The target was photosystem I assembly protein Ycf3 from Zea mays.

Target sequence: MPRSRINGNFIDKTFSIVANILLQIIPTTSGEKRAFTYYRDGMLAQSEGNYAEALQNYYEAMRLEIDPYDRSYILYNIGLIHTSNGEHTKALEYYFRALERNPFLPQAFNNMAVICHYRGEQAILQGDSEIAEAWFDQAAEYWKQAIALTPGNYIEAQNWLKITKRFEFE

Starting binder sequence: SYEAENAAAMKKVDRAVEKLVAANAANSITVDQLKEAADAFQRLLDVNESANKISPKGKHLIEFLLKLIDLAMIKIKAEQQ

Modelled complex:
Amino acid sequence: MPRSRINGNFIDKTFSIVANILLQIIPTTSGEKRAFTYYRDGMLAQSEGNYAEALQNYYEAMRLEIDPYDRSYILYNIGLIHTSNGEHTKALEYYFRALERNPFLPQAFNNMAVICHYRGEQAILQGDSEIAEAWFDQAAEYWKQAIALTPGNYIEAQNWLKITKRFEFE
Amino acid sequence: SYEAENAAAMKKVDRAVEKLVAANAANSITVDQLKEAADAFQRLLDVNESANKISPKGKHLIEFLLKLIDLAMIKIKAEQQ
Repeated sequence: MPRSRINGNFIDKTFSIVANILLQIIPTTSGEKRAFTYYRDGMLAQSEGNYAEALQNYYEAMRLEIDPYDRSYILYNIGLIHTSNGEHTKALEYYFRALERNPFLPQAFNNMAVICHYRGEQAILQGDSEIAEAWFDQAAEYWKQAIALTPGNYIEAQNWLKITKRFEFE
Repeated sequence: SYEAENAAAMKKVDRAVEKLVAANAANSITVDQLKEAADAFQRLLDVNESANKISPKGKHLIEFLLKLIDLAMIKIKAEQQ
């Protein structure tokens, strides 16, 4: 799993400062201002682990937001909450819906692959090798998609694909 | 190098934000200050996106902020007519 990230605290801090200033300038009737406020509040609740409040805010933000690109990030964050709650079927659904709106979101493909890989490993523990192989094949397809979008990333997934002989372009 | 470019980009954001905070306190925000902030955030995004060092959340935050800056500039330009 890649760890290549800018300091999120810096972005979060500067975002809060500037967004508060900008919201004082922008008219209150702006639809984007309302959607943004719900999205910000959802992210704050999520960062504090208050997932119920985060979801309520994200649903409101998604209802108000019409830009498919911005909607895809809201859907992705909802998927992250469901992943954190162990609700893997719901997480996969929201990641897929995010990709429907923005097919160039490699992190969604990677997270879907991680879930499929986990399910494959659980199937091995249960002695269901045929089911495990199906889940591993699905994980491989999602990881190939993430890698295709950002070549040179997801090194651990690339290694897993090579070791399991699934990284082939025939 | 990425470390040098990222440090410089972060400094530009810090400077632009400090100017906005001071101008906001004085009720004197200008279009030029907002444009400086937008350029700083865009540079930060460019540096970290090309180095593959930004999360989807971080990218989304910056892009949303750039949209809000555009809306604020439109409002202030209309008031400066």

Every structure and outcome described here came from a model's prediction, not from an experiment.

## Design 1: P56->Q/L61->S/F64->Q/A78->E

All four mutations lay in binder helix 3. P56 had grazed target Y73, L105 and Q107, while L61 rested against target I11, F15 and M43. F64 had met target F36, Y39 and D70, and A78 had no steady partner.

The variant gave a predicted affinity gain and became the parent, the design on which further mutations were built. Q56 settled against target P106 and Q107, S61 kept target F15, Q64 kept target F36, and E78 stayed off the interface. Binder H60 also gained a hydrogen bond to target D70. Less hydrophobic bulk may have let the helix seat better, but no single mutation could be credited.

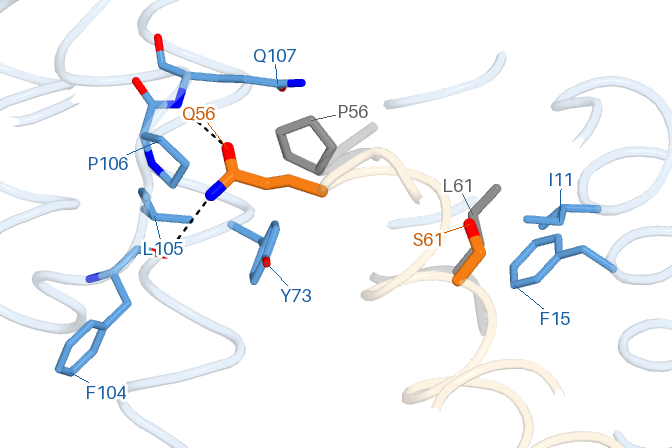
P56->Q and L61->S are shown near target I11, F15, P106 and Q107, with old side chains gray, new ones orange and target residues blue. In every panel, a dashed line is a polar contact in that particular model; the text counts only contacts that most of the models share.

## Design 2: Y2->W

Binder Y2, at the start of helix 1, had only brushed target I6.

Y2->W was expected to leave the strength of the complex about unchanged, and the parent stayed. W2 leaned on target R3, while binder K57 lost its salt bridge to target D12. The larger ring seemed to exchange contacts without net benefit.

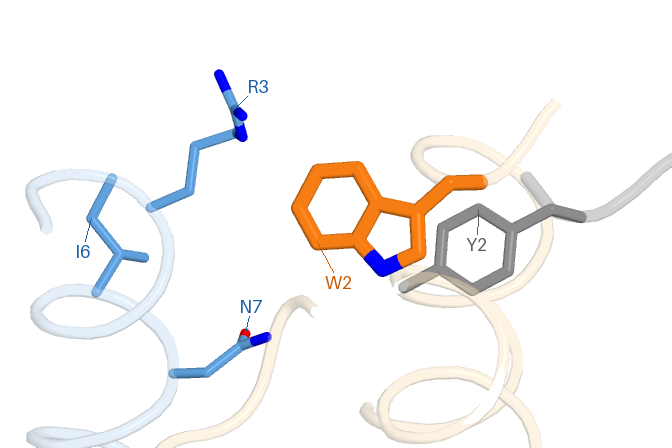
Y2->W is shown with target R3, I6 and N7.

## Design 3: I54->L

Binder I54, in the loop before helix 3, had touched target I6 and I11 and made a backbone hydrogen bond to target R5.

With I54->L, predicted affinity held, and the mutation was not kept. L54 only skimmed target R5, I6, I11 and Q107, but binder Q56 gained a backbone hydrogen bond to target Q107. Nearby adjustments may have offset the looser fit of leucine.

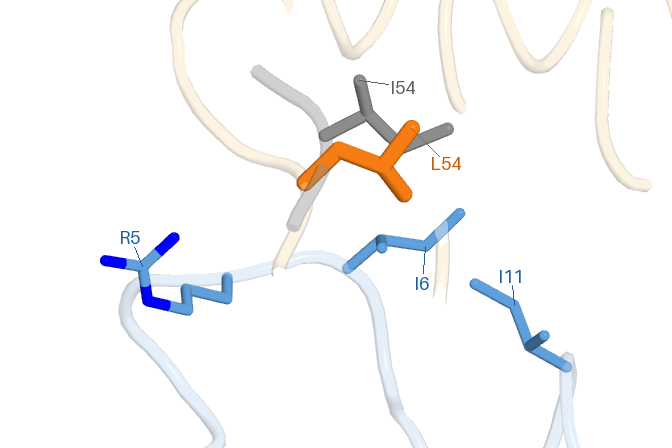
I54->L is shown with target R5, I6 and I11.

## Design 4: N24->S

Binder N24, in helix 1, had lain against target I21.

The variant was predicted to bind about as well as the parent, which was retained. Serine still reached target I21, suggesting that a shorter polar side chain was enough for this contact.

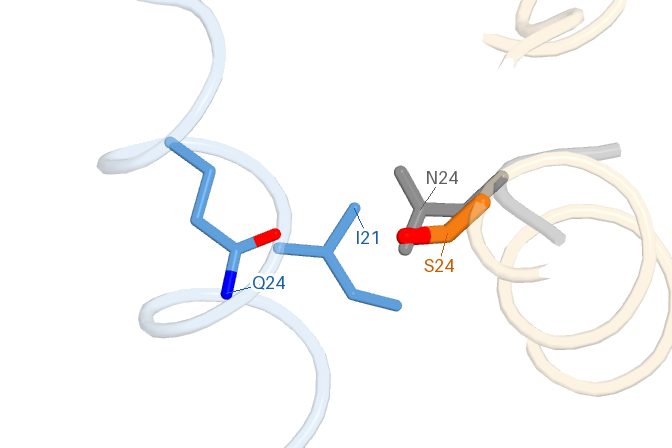
N24->S is shown beside target I21 and Q24.

## Design 5: K57->Q

Binder K57, early in helix 3, had formed a salt bridge with target D12.

K57->Q was expected to strengthen the complex, and this design became the parent. Q57 gave up the salt bridge for light contact with target Y73, Y76, L80 and Q107, and binder H60 picked up target Y69. A neutral amide may have suited this largely aromatic and aliphatic patch better than a charge. Exposed salt bridges often contribute little, because water already solvates both partners well.

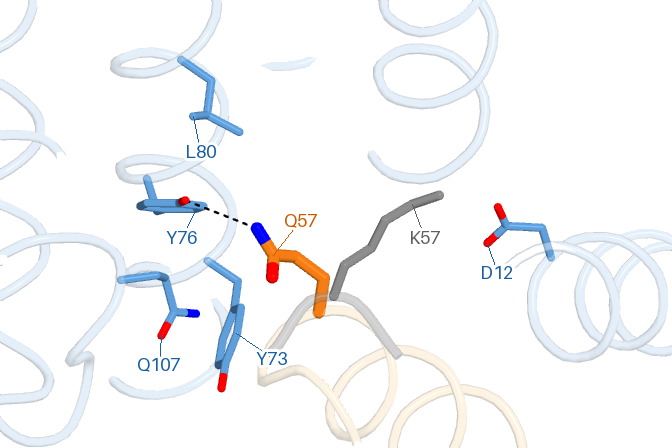
K57->Q is shown with target D12, Y73, Y76, L80 and Q107.

## Design 6: A72->L

Binder A72, late in helix 3, had touched target I25 with its methyl side chain.

As a result of A72->L, predicted affinity increased, and the mutation passed into the parent. L72 kept the same partner. In helix 1, binder V13, V17 and L20 gained contacts with target T14, I17 and V18, respectively, although some contacts elsewhere lapsed, including that of binder I29 with target I25. Leucine probably buried more of the target's hydrophobic surface than alanine could.

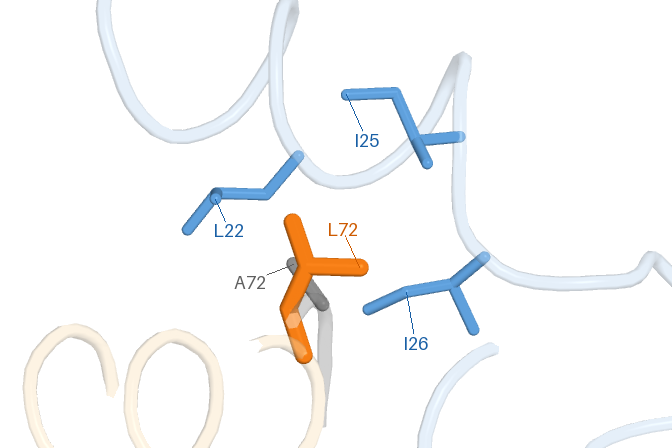
A72->L is shown near target L22, I25 and I26.

## Design 7: H60->L

Binder H60, in helix 3, had nestled among target Y39, D70 and Y73, hydrogen bonding to Y39 and D70.

The variant showed a large loss of predicted affinity and was discarded. L60 touched target Y73 and Y76, but the hydrogen bonds were gone. Histidine offers both a flat ring and polar nitrogens, whereas leucine offers only hydrocarbon. Leaving the target's hydroxyl and carboxylate without their partner was the likely cost.

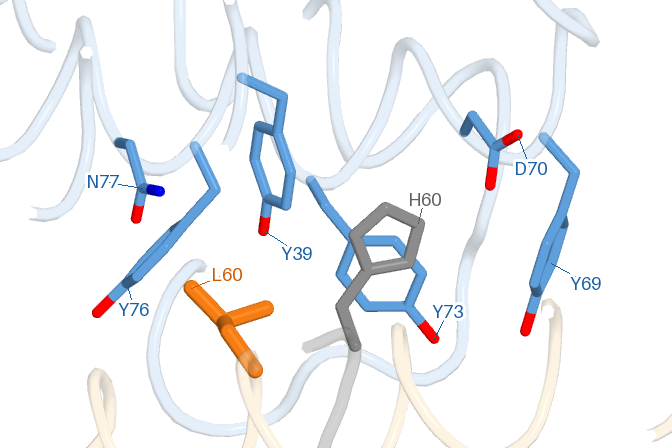
H60->L is shown among target Y39, D70, Y73 and Y76.

## Design 8: N24->S/A25->N/N48->L/H60->L

In the parent's helix 1, N24 had touched target I21 and hydrogen bonded to target Q24, while A25 had no stable contact. N48 in helix 2 had hydrogen bonded to target N7, and H60 to target Y39 and D70.

This combination was expected to weaken the complex greatly, so the parent stayed. The binder adopted a different pose, with L60 against target Q46, S24 grazing target I17, and neither N25 nor L48 engaged. H60->L had been damaging alone and was a plausible cause, though the other mutations could have contributed.

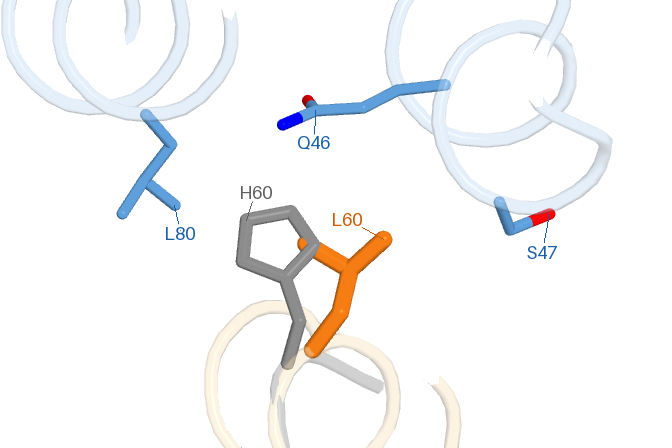
H60->L is shown near target Q46, S47 and L80, with the old binder laid onto the new pose.

## Design 9: L20->I

Binder L20, in helix 1, had rested on target V18.

As a result of L20->I, predicted affinity decreased, and leucine was retained. I20 met target I21 instead. Binder N6 and N48 lost their hydrogen bonds to target N7, as did binder N24 to target Q24. Isoleucine branches closer to the backbone, and that shape may have shifted how the helix lay on the target.

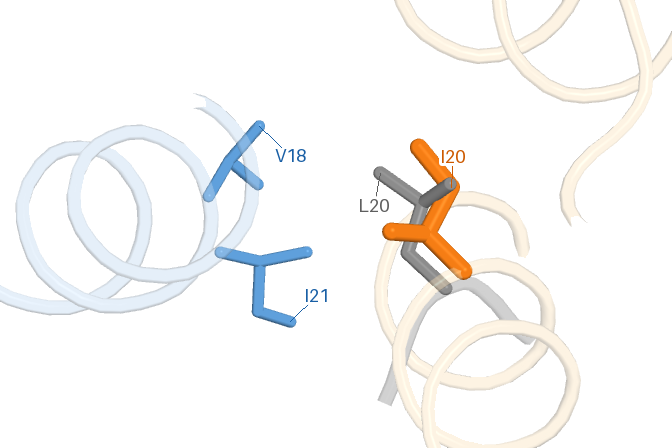
L20->I is shown with target V18 and I21.

## Design 10: Q56->W/Q57->S/L65->V/L72->Y

In the parent's helix 3, Q56 had contacted target Y73, Y76 and L105 and hydrogen bonded with target Q107. Q57 by now hydrogen bonded to target Q46 and Y58 and touched target N77 and L80. L65 had covered target F15, V18 and A19, and L72 had met target I25.

The variant gave a large predicted affinity loss and was dropped. W56 kept its neighbours and added target N77, and Y72 spread across target L22, I25 and I26. However, S57 disengaged, V65 no longer reached target A19, and binder H60 lost target D70. The shorter side chains or the disturbance of H60 could have been responsible, but the effects could not be separated.

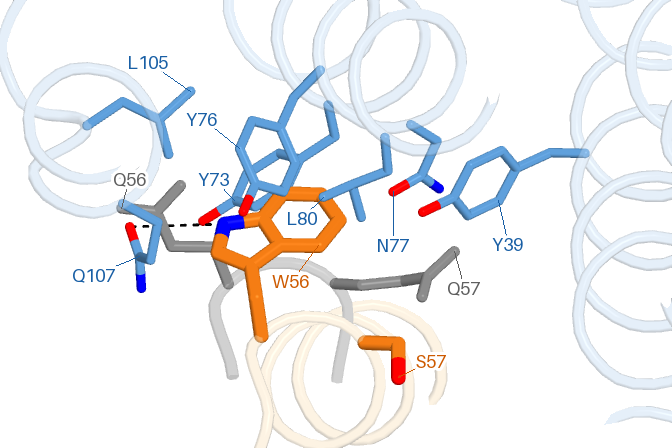
Q56->W and Q57->S are shown with target Y73, Y76, N77, L80, L105 and Q107.

## Design 11: S61->Q

Binder S61, in helix 3, had sat against target F15 and M43, with a backbone hydrogen bond to target Y39.

S61->Q was expected to weaken the complex, and serine stayed. Q61 reached target I11, as the original leucine had, but lacked the bond to Y39. Binder V13, V17 and L20 also lost the contacts gained in design 6. A small residue here probably allowed a closer approach to the target.

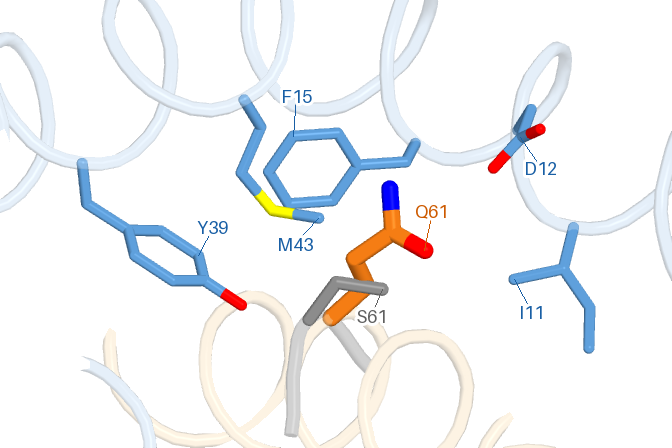
S61->Q is shown with target I11, F15, Y39 and M43.

## Design 12: Q64->L

Binder Q64, midway along helix 3, had lain against target F36 and Y39.

With Q64->L, predicted affinity decreased, and the parent was kept. L64 held both partners and added target F15, while binder Y2 and N6 lost hydrogen bonds to target N7. The local contacts did not explain the result, although it agreed with design 1, where glutamine had replaced another hydrophobic residue.

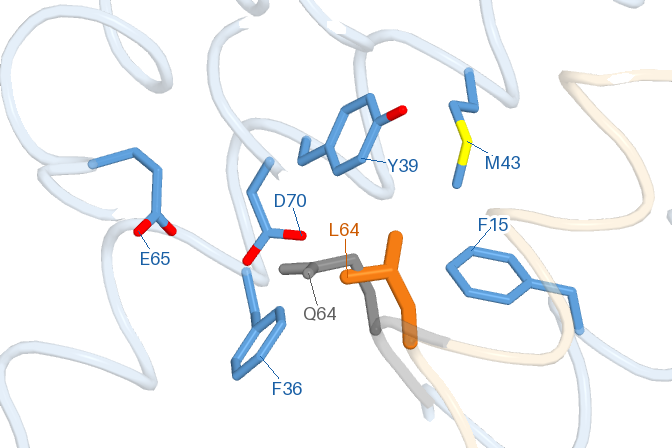
Q64->L is shown with target F15, F36, Y39 and D70.

## Design 13: N52->P/Q57->K/H60->L/Q64->M

Binder N52, in the loop, had brushed target N153. In helix 3, Q57 had hydrogen bonded to target Q46 and Y58, and H60 to target Y39 and D70, while Q64 touched target F36 and Y39.

The variant showed a large loss of predicted affinity and was set aside. P52 still brushed target N153, K57 hydrogen bonded to target S47 and the backbone of target M43, and M64 added target F15 and R40. L60 kept only target Y73. The new contacts apparently could not make up for the histidine, and the return to lysine at 57 may have added to the cost.

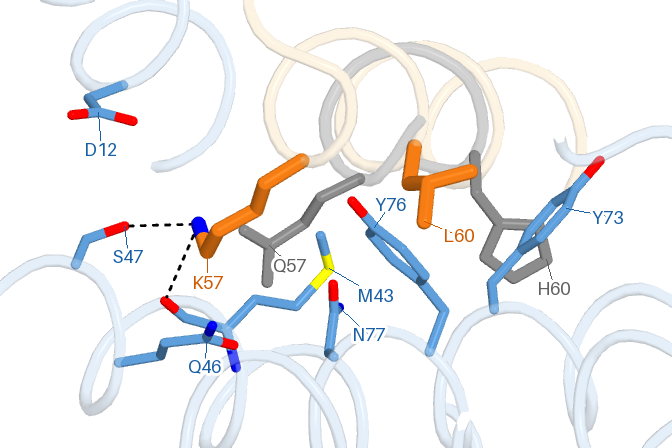
Q57->K and H60->L are shown with target M43, Q46, S47 and Y73.

## Design 14: N52->S/Q56->E/H60->N/E63->M

Binder N52 had lightly touched target N153 from the loop. In helix 3, Q56 had hydrogen bonded with target Q107, H60 with target Y39 and D70, and E63 with target Y69.

These mutations were expected to weaken the complex greatly, and none was kept. S52 made a backbone hydrogen bond to target R5, and E56 made one to target Y73 but lost target Q107. N60 touched only target Y73, and M63 had no lasting contact. Polarity alone seemed insufficient at position 60, though the effect of asparagine was not isolated.

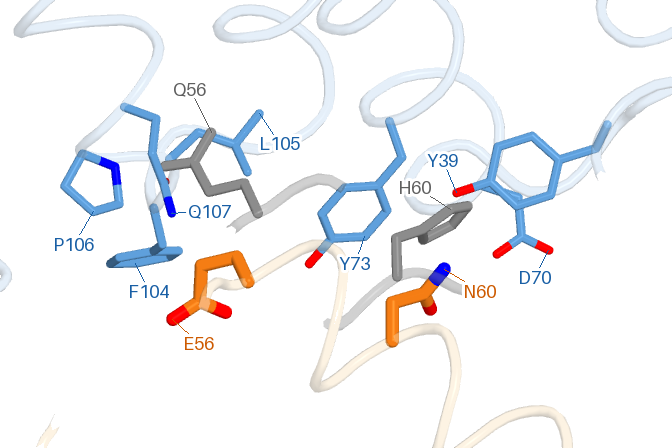
Q56->E and H60->N are shown with target Y39, D70, Y73, L105 and Q107.

## What the predictions favored

Design 6 was the best overall, with far better predicted binding than the start and a confidently modelled interface. It carried P56->Q/K57->Q/L61->S/F64->Q/A72->L/A78->E.

Final binder sequence: SYEAENAAAMKKVDRAVEKLVAANAANSITVDQLKEAADAFQRLLDVNESANKISQQGKHSIEQLLKLIDLLMIKIKEEQQ

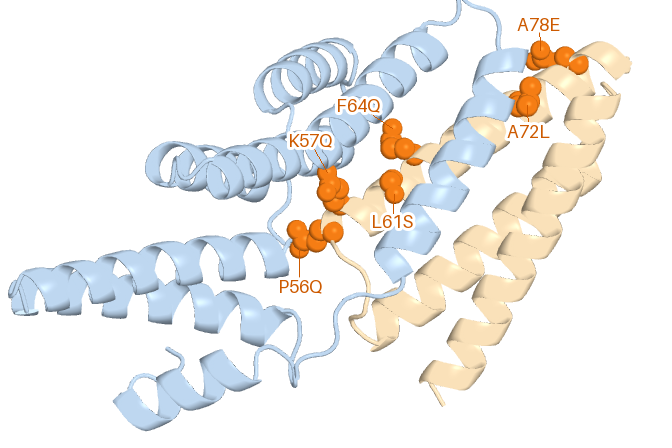
The final complex is shown with the target pale blue, the binder pale orange and side chains that differ from the start as orange spheres.

The predictions favored a binder whose helix 3 began with polar contacts and continued with hydrophobic ones. Histidine at 60 bridged target Y39 and D70, and every design that replaced it fared far worse. Glutamine was preferred to lysine at 57 and to leucine at 64, and small serine to glutamine at 61. Binder Q56 and E63 hydrogen bonded to target Q107 and Y69, respectively, although neither was tested alone.

Hydrophobic binder residues L65, L68, I69, L71 and L72 covered the target's nonpolar face from F15 to I26, with leucine preferred to alanine at 72. Binder M10, V13, V17, L20, F41 and L44 extended that cover over target F10, T14, I17 and V18. Binder positions 2, 24 and 54 tolerated the single mutations tried.

The predictions argued against replacing H60, enlarging S61, making position 64 hydrophobic or exchanging L20 for isoleucine. Added hydrophobic bulk was favored opposite target I25, but around target Y39 and D70 they favored polar side chains of suitable size and shape.